The binder covers a patch of strands and loops on a DUF551 domain-containing protein from Microvirga, where hydrophobic side chains lie alongside acidic and other polar ones. The binder is a nanobody, and both chains are numbered sequentially, without an antibody numbering scheme. All structures and binding outcomes here are computed predictions, untested by experiment.

Target: MTTGRWLDVSAAPRDGSPVLLWIQDDDSPPDFPVTVGFWETDEIFGVSFWRVFSAHGSSTDFDQHVRGWMPLPQVPDA

Starting nanobody: DVQLQESGGGLVQAGGSLRLSCAASGSVSRFLVMGWWRQAPGKEREFVARISREGITVLADSVKGRFTISIDSAENTLALQMNRLKPEDTAVYYCFAYRDQPYWGQGTQVTVSS

Co-folded model of the target and the binder:
Amino acid sequence: MTTGRWLDVSAAPRDGSPVLLWIQDDDSPPDFPVTVGFWETDEIFGVSFWRVFSAHGSSTDFDQHVRGWMPLPQVPDA
Amino acid sequence: DVQLQESGGGLVQAGGSLRLSCAASGSVSRFLVMGWWRQAPGKEREFVARISREGITVLADSVKGRFTISIDSAENTLALQMNRLKPEDTAVYYCFAYRDQPYWGQGTQVTVSS
Repeated sequence: MTTGRWLDVSAAPRDGSPVLLWIQDDDSPPDFPVTVGFWETDEIFGVSFWRVFSAHGSSTDFDQHVRGWMPLPQVPDA
Repeated sequence: DVQLQESGGGLVQAGGSLRLSCAASGSVSRFLVMGWWRQAPGKEREFVARISREGITVLADSVKGRFTISIDSAENTLALQMNRLKPEDTAVYYCFAYRDQPYWGQGTQVTVSS
């Protein structure tokens, strides 16, 4: 069975829209290697980064470890 | 928890130099950005400088050309080199580090006399 293709992170939306992210950190493996995440900006401190959902809430520890992205599937029509 | 401790503050004459240091209780490589804010008496805290983990620096216009920010990964410290100090630089200087939220040090007093 062929799954979807991971897109290059450079093309990922940076407008805060949620997407699927593929995360890989061999030194500190994520709880969920594929999870929902979004680009977050804190303009007060001048940072922008990926925030991802994990088993215990959200995490920013994997910002440098995002390897690819995919759009979230749309909810089915009712 | 993230703990930050500033050092290097003090009294200096106008035109002089000081070097502030900020030690972190964990690898500085874990932070998205580190930097400095300052607060003069009766004023709101203001941004001074930041450095990203990729080494990109941003300085406030009021300190450009006079202040330099750097990270020493071997010593696990953030530094602020302050040259050609002016009386308006007098403030408490706070180190900050951003991981999932900002974390702050206790502050170090810098006083620049004329």

At the start, binder Trp37, Phe96, Tyr98, Pro102 and Trp104 gather around target Phe45. Binder Leu32 rests against target Phe49 and Asp63, while the backbone of binder Arg99 and Asp100 hydrogen-bonds to target Thr60 and Arg51, respectively. Each design swaps residues in the incumbent, the best nanobody so far, and is compared with it.

Is binding preserved, improved or reduced following Leu32Phe, Glu54Tyr and Tyr98Phe?

Prediction: Preserved, and the incumbent stays. In CDR1, Phe32 adds contact with target Val47 and Thr60, while Tyr54 in CDR2 keeps the hydrogen bond to target Gln64. In CDR3, Phe98 packs as before but lacks the hydroxyl that bonds to target Asp42. Binder Arg53 also loses its salt bridge to target Asp63, so gains and losses may cancel.

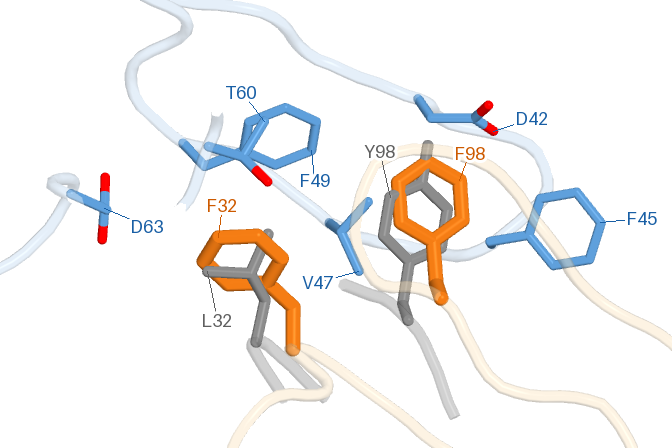
Tyr98Phe and Leu32Phe, with old side chains gray, new ones orange, and target residues including Asp42 and Phe49 blue. These views use one predicted model apiece and draw its polar contacts as dashes; the text follows the consensus of the predictions, so the two can differ.

Might a design with Tyr98Asn and Asp100Glu bind more poorly?

Prediction: Yes, far poorer binding is expected, and no reliable binding pose emerges. Asparagine probably cannot replace the tyrosine ring against target Phe45, Val47 and Phe49, though the neighbouring swap may contribute.

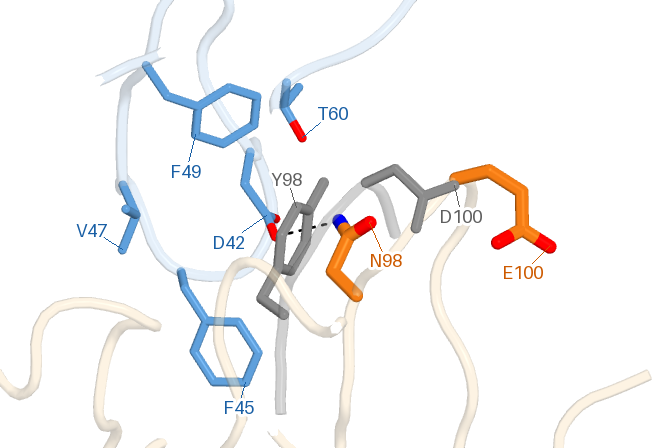
Tyr98Asn and Asp100Glu near target Asp42, Phe45, Phe49 and Thr60.

How does a design with Leu32Val, Tyr98Phe and Pro102Ser compare with the incumbent in predicted affinity?

Prediction: It falls far short and cannot be placed on the target with confidence. Phe98 is tolerated in the first design, which points toward the shorter Val32 or the loss of the rigid CDR3 proline against target Phe45.

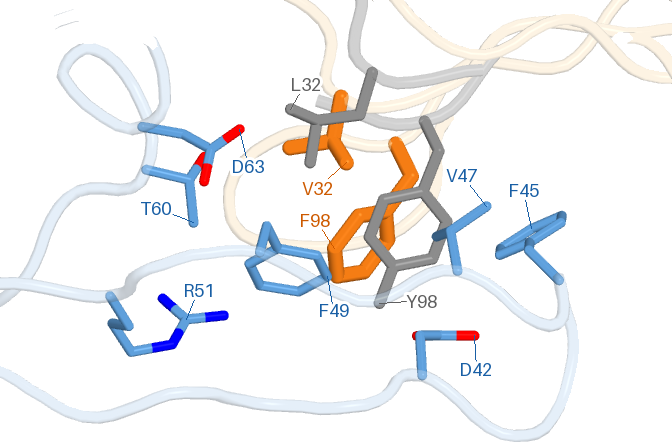
Tyr98Phe and Leu32Val near target Phe45, Val47, Phe49 and Asp63.

Is it true that Leu32Ile, Phe96Asp and Pro102Thr leave binding unaffected?

Prediction: No, modelled binding drops sharply, leaving the pose uncertain. Binder Phe96 and Pro102 both touch target Phe45 in the incumbent. Polar replacements, especially a charged aspartate, probably suit that ring poorly, but no swap is tested alone.

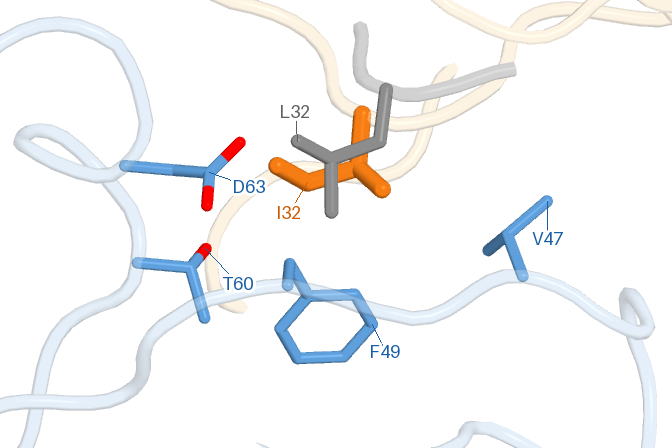
Leu32Ile near target Val47, Phe49, Thr60 and Asp63.

Hypothetically, would Gln101Arg make binding worse or better?

Prediction: Better, and this design becomes the incumbent. Neither residue at this CDR3 position touches the target steadily, but binder Arg99 gains a salt bridge to target Asp61. The benefit may be indirect, through loop shape or added positive charge near an acidic surface.

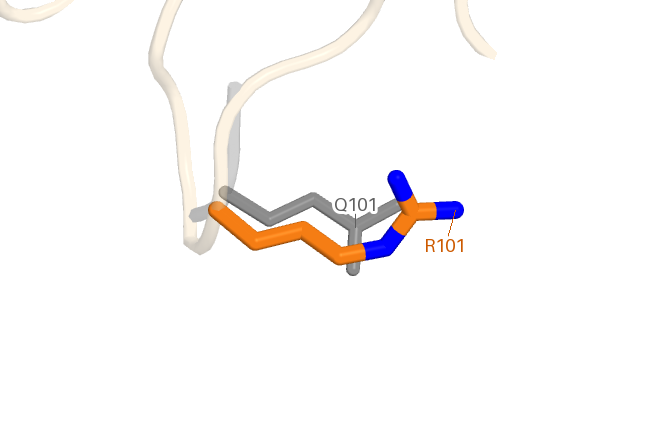
Gln101Arg, with no target residue close enough to draw.

What is the binding outcome of Leu32His with Ser52Asn?

Prediction: An improvement, and both swaps carry forward. His32 keeps the contacts leucine now makes with target Val47, Phe49 and Asp63, and also reaches target Thr60, hydrogen-bonding to its backbone and side chain. A ring that both packs and bonds plausibly suits this partly polar spot. Position 52 in CDR2 makes no steady contact either way, though it could share the credit.

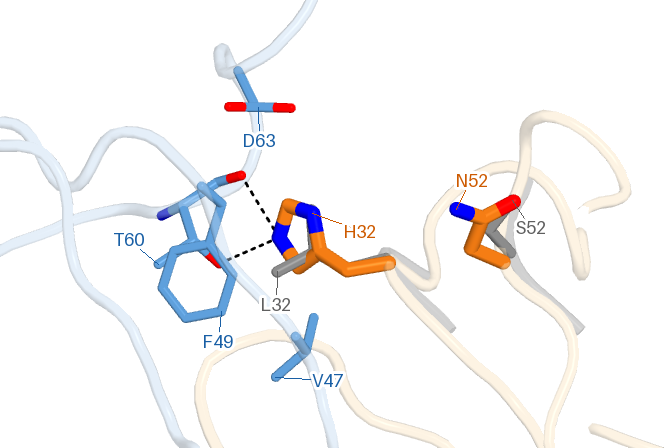
Leu32His and Ser52Asn, with target Val47, Phe49, Thr60 and Asp63.

Does Arg99Asn preserve, improve or reduce binding?

Prediction: It reduces binding. The backbone bond to target Thr60 survives, but the salt bridge to target Asp61 becomes a hydrogen bond from a neutral side chain. This lone swap suggests that the positive charge matters.

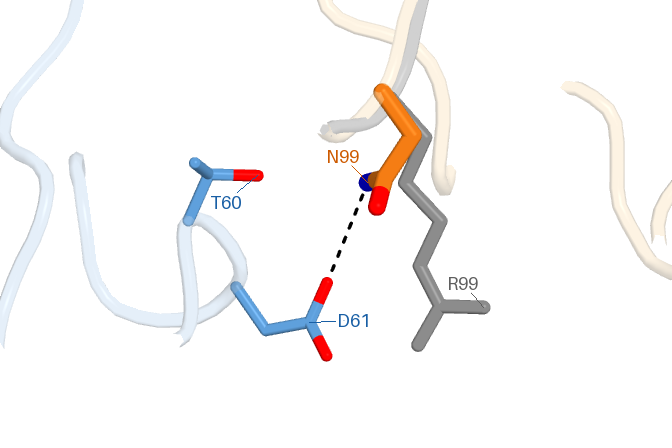
Arg99Asn near target Thr60 and Asp61.

Might His32Leu, Val33Ala and Arg99Leu be expected to weaken binding?

Prediction: Yes, greatly. Leu32 loses contact with target Thr60 and Asp63, and Ala33 in CDR1 only grazes target Val47, where valine packs. Leu99 gives up both the salt bridge to target Asp61 and the backbone bond to Thr60. The lost polar links are a likely cause.

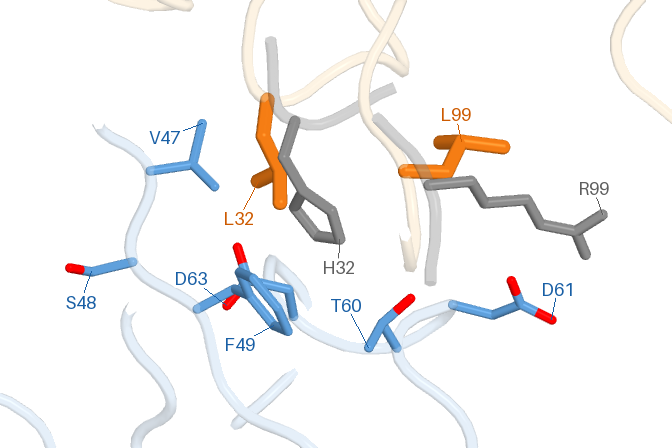
His32Leu and Arg99Leu near target Phe49, Thr60, Asp61 and Asp63.

How does a design with Val33Ile, Tyr98Asn and Asp100Thr measure up to the incumbent?

Prediction: It falls well behind, with no dependable pose. The original residues pack against the target's hydrophobic patch and bond to its Asp42 and Arg51. Tyr98Asn again accompanies a large loss, which implicates the missing ring without isolating it.

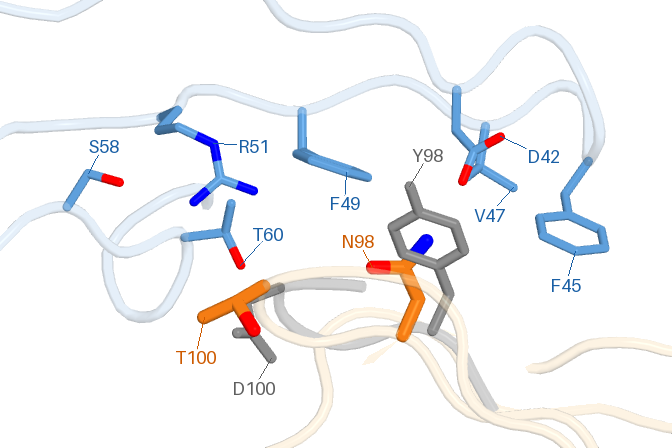
Tyr98Asn and Asp100Thr near target Asp42, Phe45, Phe49 and Arg51.

Is it true that Arg30Lys with His32Leu leaves binding unchanged?

Prediction: No, binding is expected to drop. In CDR1, Arg30 has no steady contact in the incumbent, and lysine only brushes target Ser28 and Asp61. Leu32 keeps most of the histidine's packing but loses all contact with target Thr60, the likelier cause.

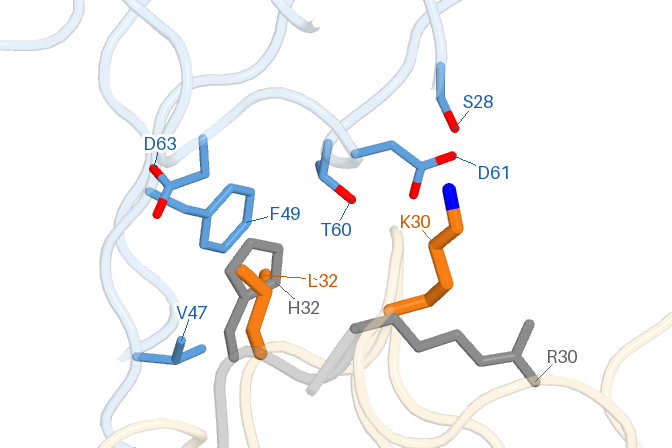
His32Leu and Arg30Lys near target Ser28, Phe49, Thr60 and Asp61.

Would Tyr98Met with Asp100Leu make this nanobody a worse binder or a better one?

Prediction: Worse. Met98 packs against the same residues as tyrosine but loses the hydrogen bond to target Asp42. Leu100 keeps the backbone bond to target Arg51 and adds contact with Ser59, while binder His32 slips off target Val47. Methionine's hydrophobic bulk may explain why the loss is smaller than in designs with Asn98.

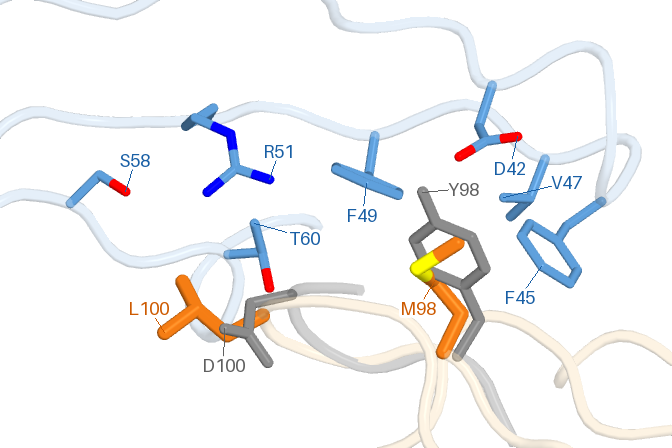
Tyr98Met and Asp100Leu near target Asp42, Phe45, Phe49 and Arg51.

What happens to binding with His32Tyr, Ile56Thr and Tyr98Phe?

Prediction: A large reduction. Tyr32 keeps the bond to the backbone of target Thr60 but loses the packing and side-chain bond there. Phe98 drops the bond to target Asp42, and binder Arg53 loses one to target Gln64. Position 56 in CDR2 has no steady contact before or after. The lost bonds seem to outweigh new packing between binder Asp100 and target Thr60.

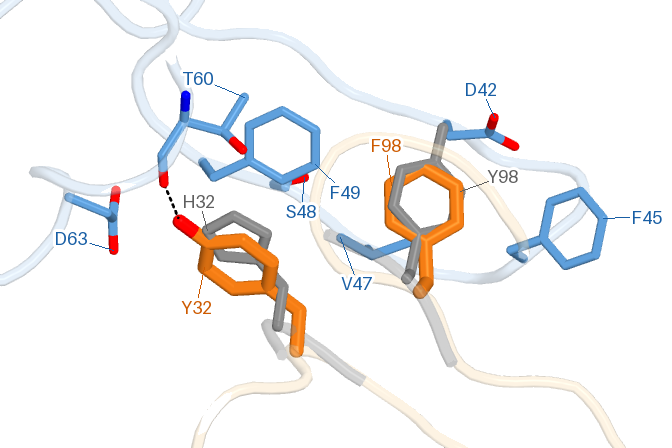
His32Tyr and Tyr98Phe near target Asp42, Phe49, Thr60 and Asp63.

Is binding preserved, improved or reduced following His32Val, Arg50Ile and Asp100Leu?

Prediction: Greatly reduced, with no trustworthy pose. Valine cannot reproduce the histidine's hydrogen bonds to target Thr60, and isoleucine may not reach target Phe45 and Gly46 as Arg50 does from CDR2. The three effects cannot be separated.

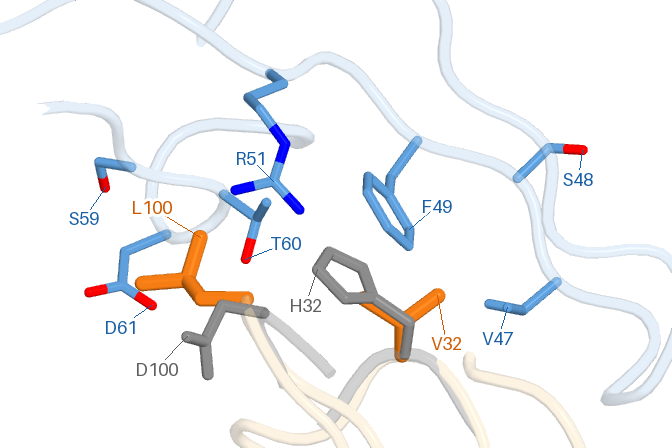
His32Val and Asp100Leu laid onto the earlier pose, near target Phe49, Arg51 and Thr60.

Might a design with Tyr98Glu, Arg99Asp and Pro102Leu bind more poorly?

Prediction: Yes, much poorer binding is expected, and its placement is unresolved. The new acids would sit near target Asp42 and Asp61, probably turning attraction into repulsion. Replacing proline may also disturb packing against target Phe45.

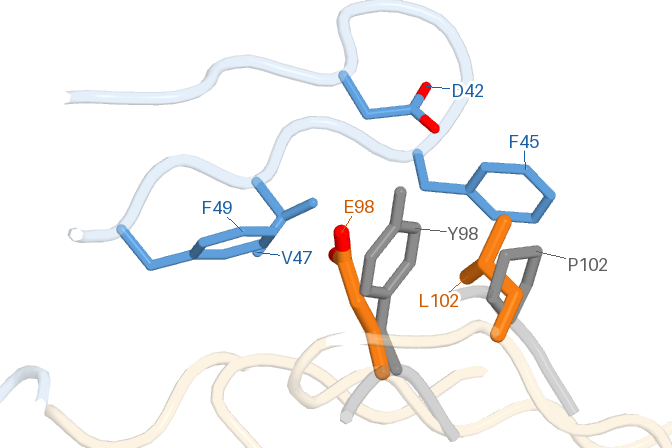
Tyr98Glu and Pro102Leu laid onto the earlier pose, near target Asp42, Phe45, Val47 and Phe49.

How does a design with His32Phe, Tyr98Phe and Arg101Gly compare with the incumbent?

Prediction: It falls far short. Both phenylalanines keep the packing, but the hydrogen bonds from these positions to target Thr60 and Asp42 vanish, suggesting that packing alone is insufficient. Gly101, like arginine, has no steady contact, but it removes a charge and may loosen CDR3.

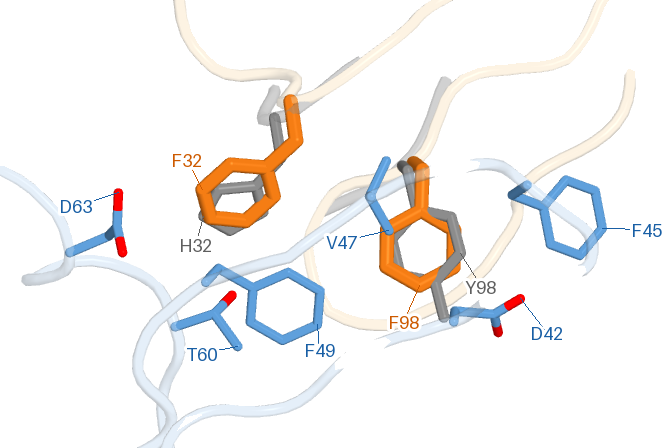
His32Phe and Tyr98Phe near target Asp42, Phe45, Phe49 and Thr60.

Is it true that Met34Leu leaves binding unaffected?

Prediction: Yes, essentially, and the incumbent stays. Neither side chain at this CDR1 position contacts the target steadily. Binder Arg53 loses its hydrogen bond to target Gln64, apparently at little cost.

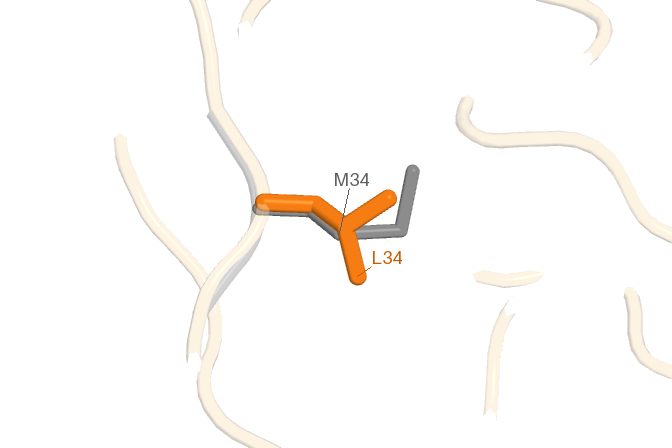
Met34Leu, with no target residue close enough to draw.

Hypothetically, would His32Asn, Tyr98Ser and Pro102Phe make binding worse or better?

Prediction: Far worse, with no convincing pose. Two small polar residues replace the rings covering target Val47 and Phe49, probably leaving gaps, and phenylalanine may crowd target Phe45 where proline fits.

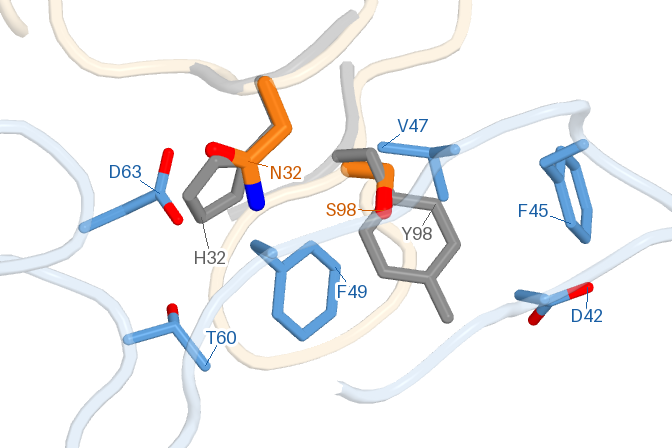
His32Asn and Tyr98Ser laid onto the earlier pose, near target Asp42, Val47, Phe49 and Thr60.

What is the binding outcome of Val33Ala, Arg53Asn and Thr57Ile?

Prediction: An improvement, and all three swaps are kept. Ala33 trades packing against target Val47 for light contact with it and Phe45. In CDR2, Asn53 only skims target Gln64, where arginine packs and bonds, and position 57 still makes no steady contact. These changes do not explain the gain directly. However, binder Arg50 gains a hydrogen bond to the backbone of target Phe45, perhaps because smaller side chains let the nanobody settle differently.

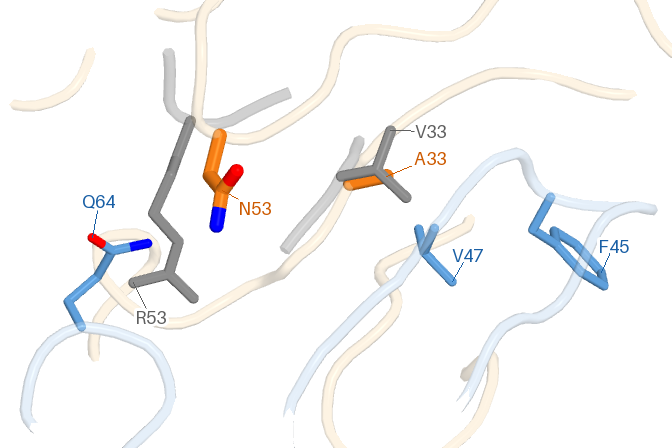
Val33Ala and Arg53Asn near target Phe45, Val47 and Gln64.

This design is the best overall. It carries Leu32His, Val33Ala, Ser52Asn, Arg53Asn, Thr57Ile and Gln101Arg, has a confidently modelled interface, and is predicted to bind far better than the starting nanobody.

Final nanobody: DVQLQESGGGLVQAGGSLRLSCAASGSVSRFHAMGWWRQAPGKEREFVARINNEGIIVLADSVKGRFTISIDSAENTLALQMNRLKPEDTAVYYCFAYRDRPYWGQGTQVTVSS

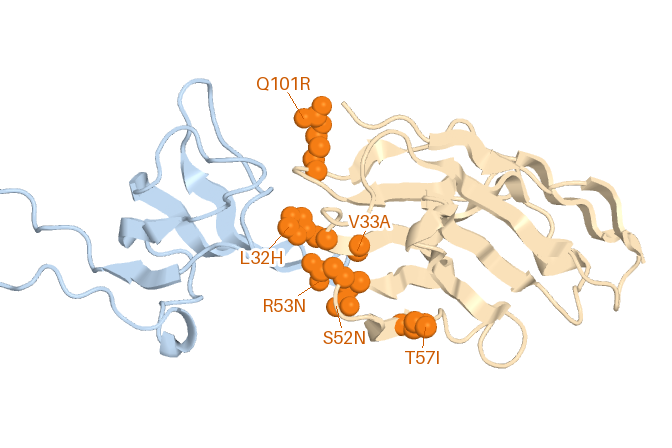
The final complex, with the target pale blue, the binder pale orange and side chains that differ from the start as orange spheres.

Against this target, the predictions favor a hydrophobic cradle for target Phe45, formed by binder Trp37, Phe96, Tyr98, Pro102 and Trp104, with binder Arg50 bonding to that residue's backbone. They also favor rings that both pack and hydrogen-bond: tyrosine at binder position 98 for target Asp42, and histidine at 32 for target Thr60, whose backbone it still bonds in the final design. Arginine is preferred at binder position 99, opposite target Asp61, and at 101, where it seems to act indirectly. Binder position 100 bonds through its backbone, while 33 and 53 can accept smaller residues, at least in combination.

The predictions disfavor designs with small polar or acidic residues at 98, an acid at 96, a purely hydrophobic residue at 32, no positive charge at 99, or a replacement for Pro102. Of these warnings, only the one for position 99 rests on a swap tested alone.